User: The target is a bacterial DUF4242 domain-containing protein: MDRYVVERTLPGAGSLSEQELHDISAKSNEVLAGMDDIAWVESYVTDDKLYCVYEADDPAQIEQHAAEGGFPCDRVSAVRGTISPESGR

The starting nanobody, numbered sequentially, is: EVQLVESGGGLVQPGGSLRLSCAASGFDIDYAQMSWVRQAPGKGLEWIGRIIFADITSYNPSLKSLVTISRDNSKNTLYLQMNSLRAEDTATYYCAKAKGPTGNPELYLRALDYWGQGTTVTVSS

Modelled complex:
């Protein structure tokens, strides 16, 4: 599986309640349970955007997840590498 | 320009049902944070609930069993279904759009920057 970062424009996302964030997560898990060869790693919730990380065999599966769940899918970017403070030591 | 127009209000018998509509223009309702709010005569504003992306809804706990919020993205329209209506549900009903974020339900009203003109529901025999 390759790793992908997905951008989702969602005005007001940074102010979603704990219950709403739980319900969003549950809906994502429900949709993923019906799919093969895709795994949700984590998502970063910012003021007006989500940055979601998946592992998938094909980015089309990420687009399918978005369509089935009712999530926007602005851009899917393949991860070509990572850097960290450890990388510079 | 953001505009919200409520409709579907009127006179209804106790125990009856009513569906209110809110036609939105100037933005796509698909991923907006949209709320329903009501104001009974001589009373303050009471938040009913909201809908966010993925059709996730949140409701005022005291009203949760009586109301359902939905939207039809193809018509850019928000709905409030109300059931088992009582005289105390007599109010002007507003749809509203959040301009800025808030996750605190006690602050939801303060985050609503765009409001419709309201539609009046009277529950009376």
């Amino acid at each position: 599986m390759d790793r992908y970062v997905v951008e989702r424009t969602l005005p007001g996302a940074g102010s979603l309640s704990e219950q709403e964030l739980h319900d969003i997560s549950a809906k994502s898990n429900e949709v993923l349970a019906g799919m093969d060869d895709i795994a949700w790693v984590e998502s970063y919730v910012t003021d007006d955007k989500l940055y979601c990380v998946y592992e998938a065999d094909d980015p089309a599966q990420i687009e399918q997840h978005a369509a089935e769940g009712g999530f926007p899918c602005d851009r899917v970017s393949a991860v070509r590498g990572t850097i960290s403070p450890e990388s510079g030591r | 320009e953001v505009q919200l127009v409520e409709s579907g209000g009127g006179l209804v018998q106790p125990g009856g049902s009513l569906r209110l509509s809110c036609a939105a223009s100037g933005f796509d309702i698909d991923y907006a944070q949209m709320s329903w709010v009501r104001q009974a005569p001589g009373k303050g504003l009471e938040w009913i609930g909201r809908i966010i992306f993925a059709d996730i809804t949140s409701y005022n706990p005291s009203l949760k069993s009586l109301v359902t919020i939905s939207r039809d993205n193809s018509k850019n329209t928000l709905y409030l279904q109300m059931n088992s209506l009582r005289a105390e549900d007599t109010a002007t009903y507003y749809c509203a759009k959040a301009k800025g974020p808030t996750g605190n339900p006690e602050l939801y009203l303060r985050a609503l920057d765009y409001w419709g003109q309201g539609t009046t529901v009277t529950v009376s025999s």

All structures and outcomes here come from a prediction model, with nothing measured in an assay. What do the binder mutations A54Q and G103H do?

Reply: A54, in CDR2, touches target F71 and hydrogen-bonds through its backbone to K27 and G70; G103, in CDR3, bonds to target S15. The design ranks far lower, with no reliable pose. Both sites may be cramped for larger residues.

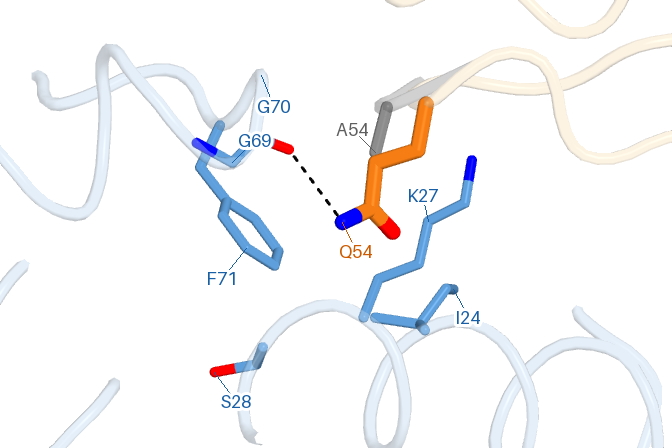
A54Q near target K27, G70 and F71, with the old side chain gray, the new orange and target residues blue. Only one of the repeated predictions is pictured each time, with dashes for its possible hydrogen bonds; the text counts only contacts that most of the models share.

User: What about Q33E with A54V?

Reply: Q33, in CDR1, hydrogen-bonds to the target backbone at P11 and G12, while A54 meets K27, G70 and F71. The predicted loss is large, and the binder's placement is uncertain. Branched valine may crowd the backbone bonds at 54.

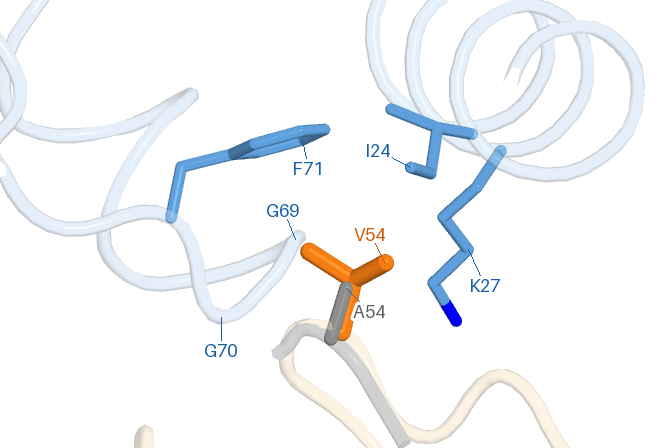
A54V beside target K27, G70 and F71.

User: And I52V with F53H?

Reply: In CDR2, I52 contacts target L16, E20 and I24, and F53 contacts L10, L16, I24 and F71. This comes out far behind, without a dependable pose. Polar histidine probably suits that hydrophobic patch poorly.

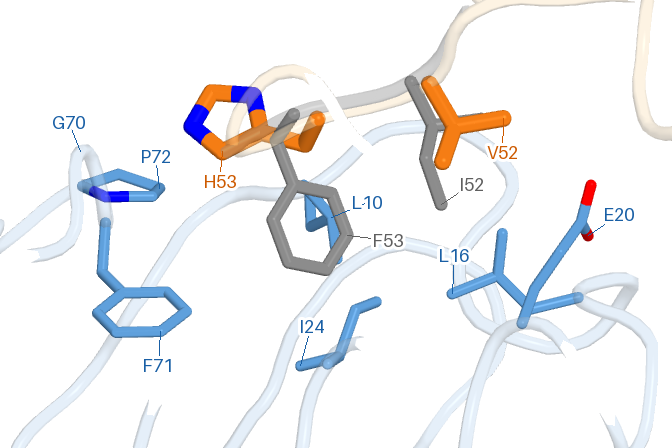
F53H and I52V near target L10, L16, I24 and F71.

User: How do K99D and P101H fare?

Reply: In CDR3, K99 has no stable contact and P101 rests against target S15. The design ranks higher and becomes the baseline. D99 only grazes target P11 and G12, and H101 grazes S15, so the contacts leave the gain unexplained.

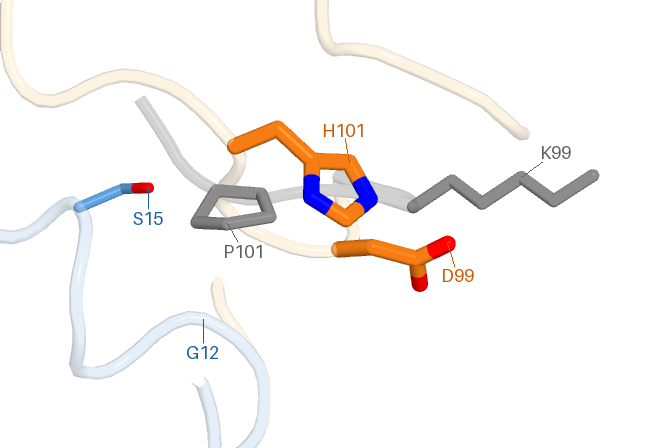
P101H and K99D near target G12 and S15.

User: What about S58N with G103P?

Reply: S58, in CDR2, hydrogen-bonds to target E20, and G103 skims S15, L16 and S17. The pair is predicted to be harmful. The pose shifts, P103 meets target S15, and N58 loses the E20 bond, which may contribute.

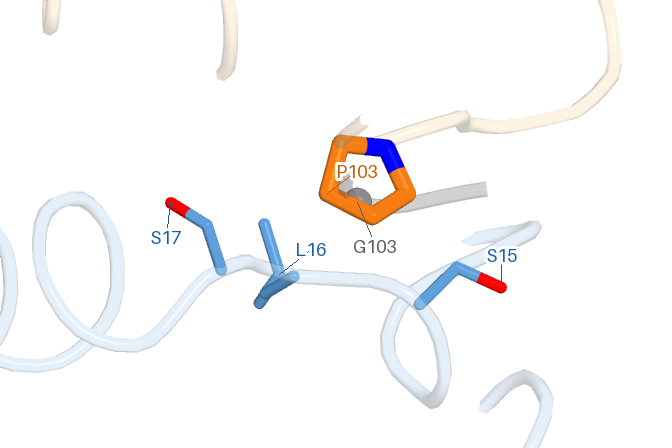
G103P beside target S15, L16 and S17.

User: And F53I with A54V?

Reply: F53 covers the target's hydrophobic patch, and A54 bonds to target K27 and G70. This ranks far below the baseline. I53 keeps the patch except L16, while V54 touches its neighbours without either backbone bond, a plausible cause.

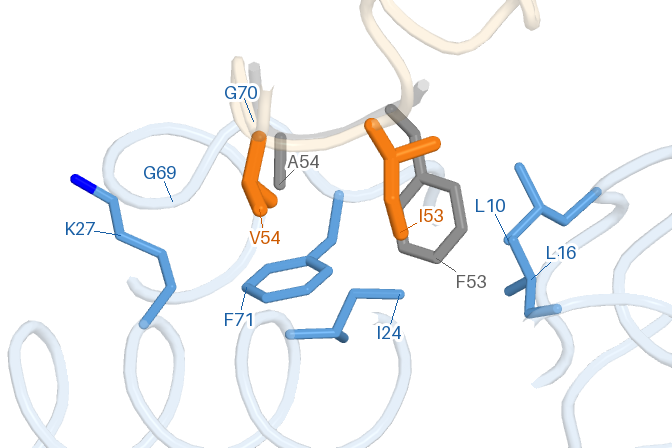
F53I and A54V near target I24, K27, G70 and F71.

User: What do G100R, T102V, N104R and L107Y do?

Reply: G100 brushes target G12 and S15, T102 brushes S15, and the other two lack lasting contacts. The design comes out ahead and is the new baseline. R100 lies against target P11 and forms a salt bridge with D48, while binder H101 gains a backbone bond to P11. These links may anchor CDR3, though no mutation is isolated.

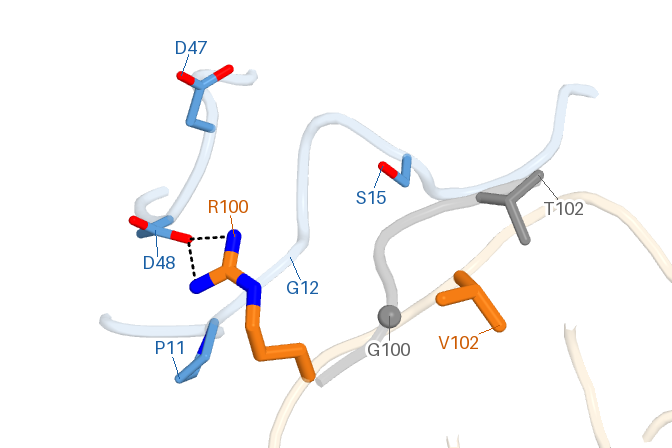
G100R and T102V near target P11, S15 and D48.

User: How about I52T with G103K?

Reply: I52 now only skims target L16 and E20, and G103 skims S15. The result is a large predicted loss, with no trustworthy pose. Such light contacts do not explain it.

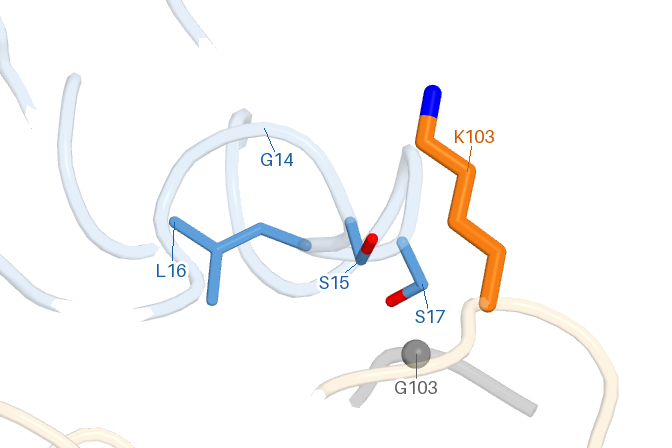
G103K beside target S15, L16 and S17.

User: And F53L, D99K, H101P and Y107L together?

Reply: F53 covers the patch plus target P72, and H101 bonds to target P11 and touches G12 and L16. D99 grazes P11; Y107 has no stable partner. This falls far behind the baseline. L53 loses target L16 and P72, and P101 trades the P11 bond for one to S15. Proline's missing backbone NH may matter.

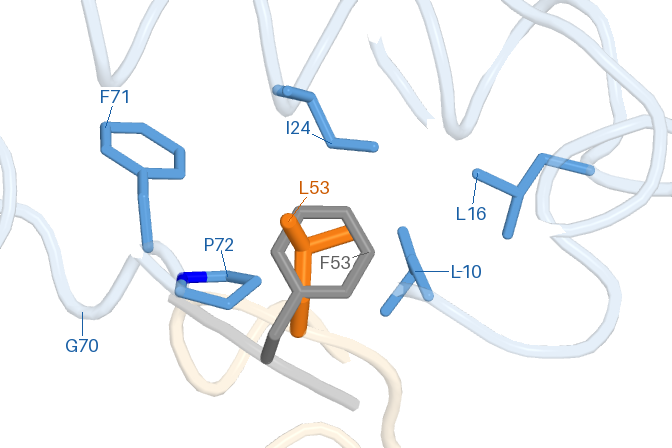
F53L among target L10, I24 and F71.

User: What about Y31F, I52Y, F53K and A54Y?

Reply: Y31, in CDR1, lies against target G70, F71 and P72, while binder residues 52 to 54 meet the patch and its rim. The design ranks far lower and cannot be placed reliably. A charge facing hydrophobic residues, flanked by bulky tyrosines, probably fits badly.

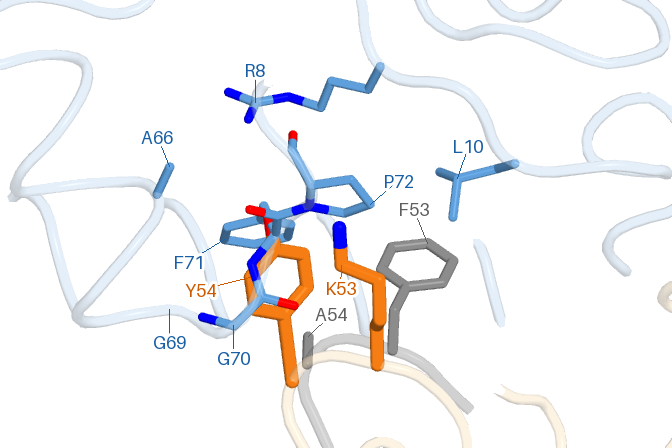
F53K and A54Y laid onto the baseline pose, near target L10, G70 and F71.

User: How do A54G, D99K, H101A and V102T fare?

Reply: Besides their backbone bonds, A54 touches target F71 and H101 touches G12 and L16. D99 and V102 graze target P11 and S15, respectively. The set is predicted to be very harmful. The backbone bonds survive, but G54 loses F71 and A101 loses L16, suggesting that side-chain contact matters too.

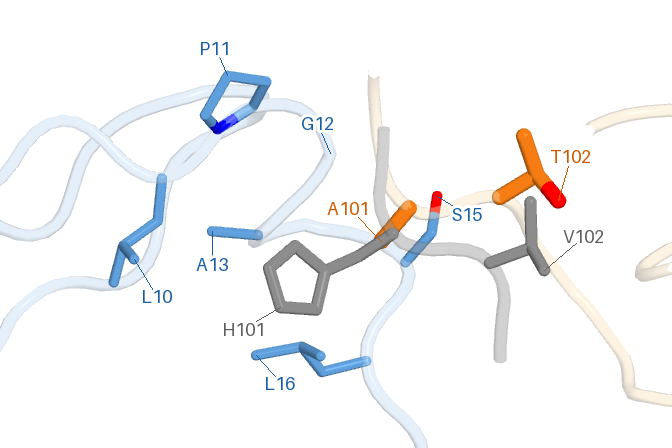
H101A and V102T near target P11, G12, S15 and L16.

User: And F53G with H101P?

Reply: F53 spans the patch, and H101 bonds to target P11. This comes out far behind in the prediction. G53 merely brushes target L10, and P101 keeps only G12, so both loops probably lose their hold.

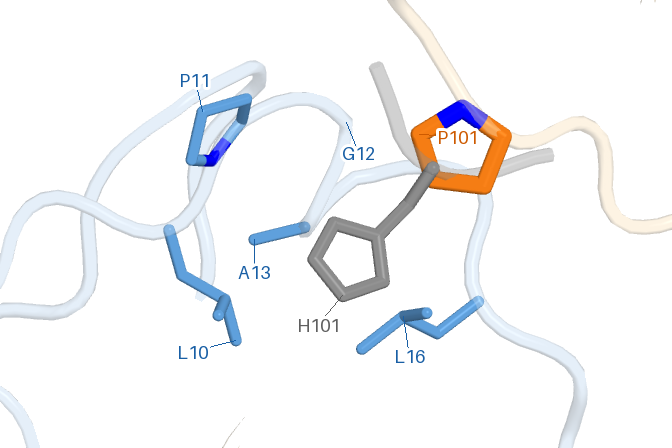
H101P beside target P11, G12 and L16.

User: What do Y31F and I52V do?

Reply: Y31 contacts target G70, F71 and P72, and I52 skims L16 and E20. The design ranks lower. F31 keeps the same partners and V52 meets L16, but binder F53 loses target P72. The contacts offer no clear cause.

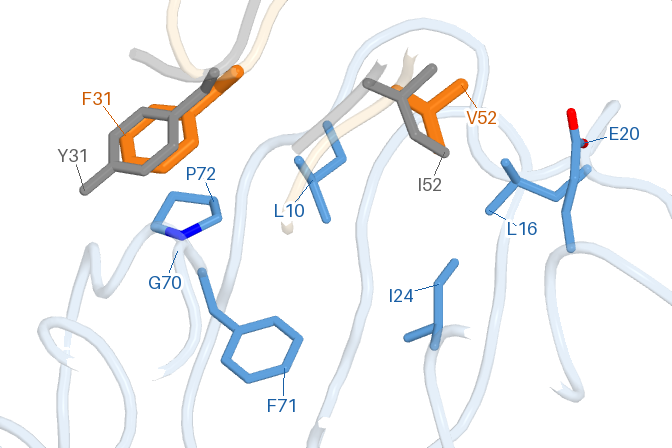
Y31F and I52V near target L16, F71 and P72.

User: How about Q33E with F53V?

Reply: Q33 grazes target P11, and F53 touches L10, L16, I24, F71 and P72. This is a predicted gain, carried forward as the baseline. E33 has no stable contact, and V53 keeps L10, I24 and F71. Binder I52 and A54 settle against target E20 and K27, so a smaller residue may let CDR2 sit closer, though either mutation could be responsible.

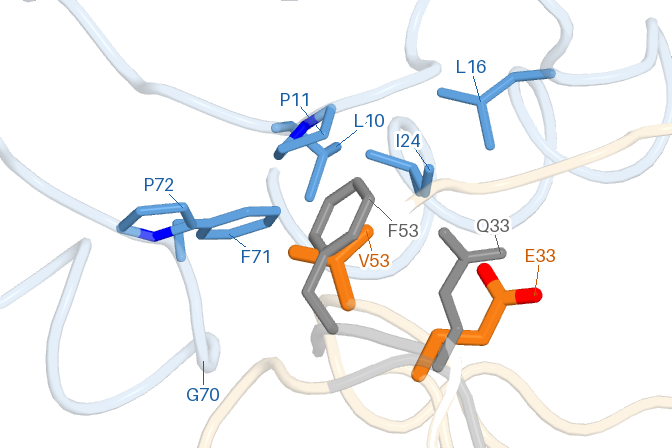
F53V and Q33E near target L10, P11, I24 and F71.

User: And V53L with H101P?

Reply: V53 sits on the patch. H101 bonds to target P11, touches G12, S15 and L16, and now hydrogen-bonds to E20. The design ranks far lower. L53 keeps valine's partners while P101 retains only G12, which points toward the loss of histidine.

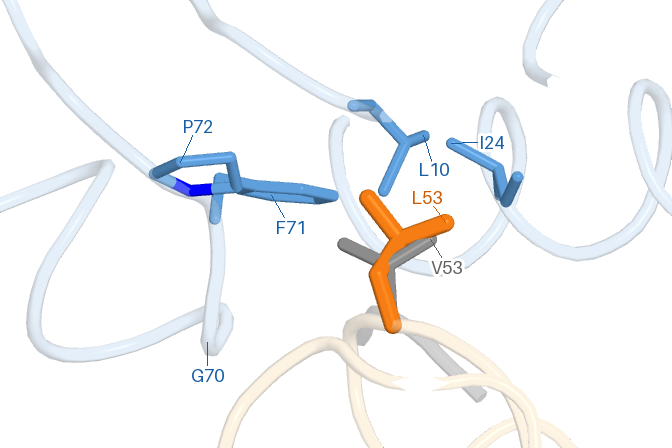
V53L among target L10, I24 and F71.

User: What about D55I with H101L?

Reply: D55, in CDR2, brushes target K27, and H101 bonds to P11 and E20. A large loss is predicted. I55 has no lasting contact, and binder A54 loses its K27 bond. L101 keeps the P11 bond but cannot hydrogen-bond to E20 through its side chain. Either missing bond could matter.

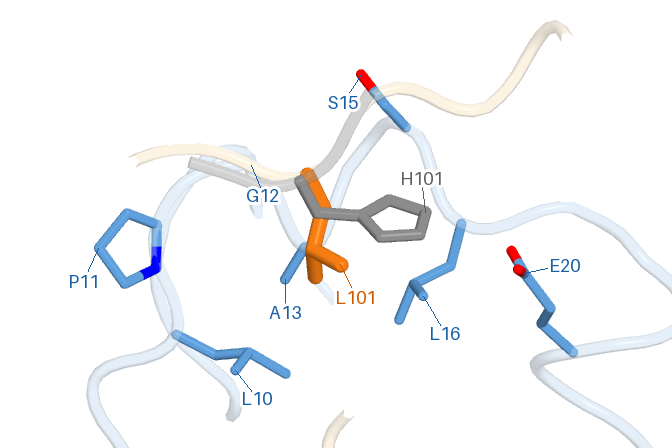
H101L near target P11, L16 and E20.

User: How do V53Y and H101F fare?

Reply: V53 touches target L10, I24 and F71, while H101 links the target's P11 loop to E20 on the helix. The pair comes out far behind. Y53 adds target L16 and P72, and F101 adds L10 but loses S15 and E20. Extra hydrophobic contact apparently cannot replace the polar bond.

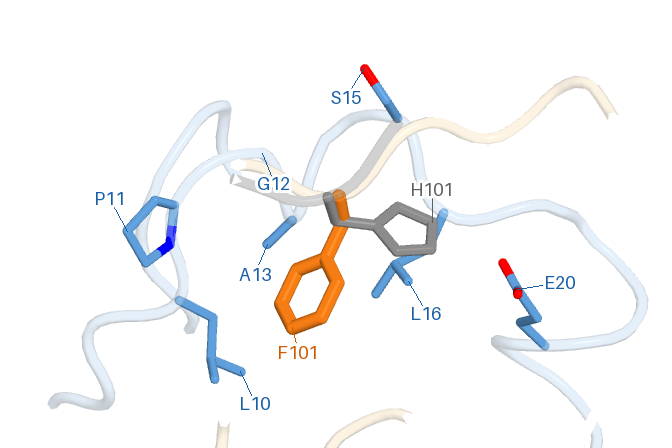
H101F near target L10, L16 and E20.

User: And I52R with H101S?

Reply: Both original residues meet target E20, and H101 also holds the P11 loop. This ranks far lower, with no credible pose. Serine is probably too short to reach E20, and arginine may crowd the site.

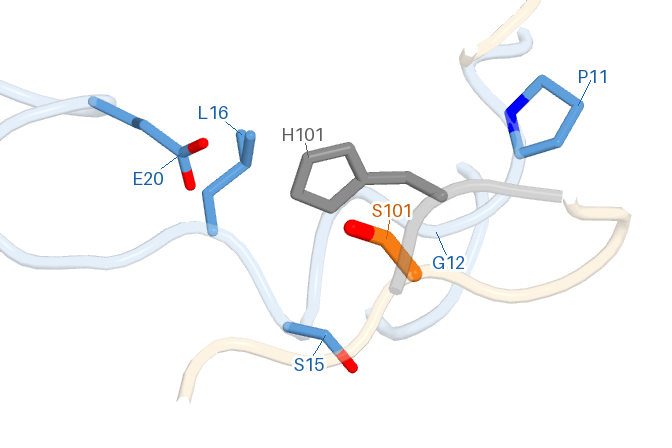
H101S near target P11, S15 and E20.

User: Which design is best overall?

Reply: The one carrying Q33E, F53V, K99D, G100R, P101H, T102V, N104R and L107Y ranks far above the start, with a confidently predicted interface: EVQLVESGGGLVQPGGSLRLSCAASGFDIDYAEMSWVRQAPGKGLEWIGRIIVADITSYNPSLKSLVTISRDNSKNTLYLQMNSLRAEDTATYYCAKADRHVGRPEYYLRALDYWGQGTTVTVSS

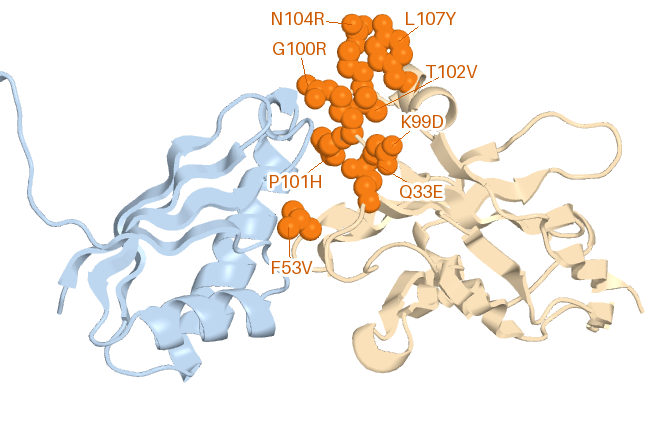
The final complex, with the target pale blue, the binder pale orange and side chains that differ from the start as orange spheres.

User: What does this target want from a binder?

Reply: The predictions favor compact hydrophobic contact bordered by polar links. In CDR2, valine at 53 meets target L10, I24 and F71, and a small alanine at 54 touches F71 while its backbone bonds to K27 and G70. Around them, binder Y31 covers target G70 to P72, I52 and I56 meet target E20 and D23, and R50 forms a salt bridge with E20.

In CDR3, they favor arginine at 100, reaching target D48, and histidine at 101, which combines close contact with hydrogen bonds to target P11 and E20.

They disfavor replacing H101 or I52, putting glycine or a polar residue at 53, and enlarging or removing the side chain at 54. Because the mutations come in groups, each single-position preference remains an inference.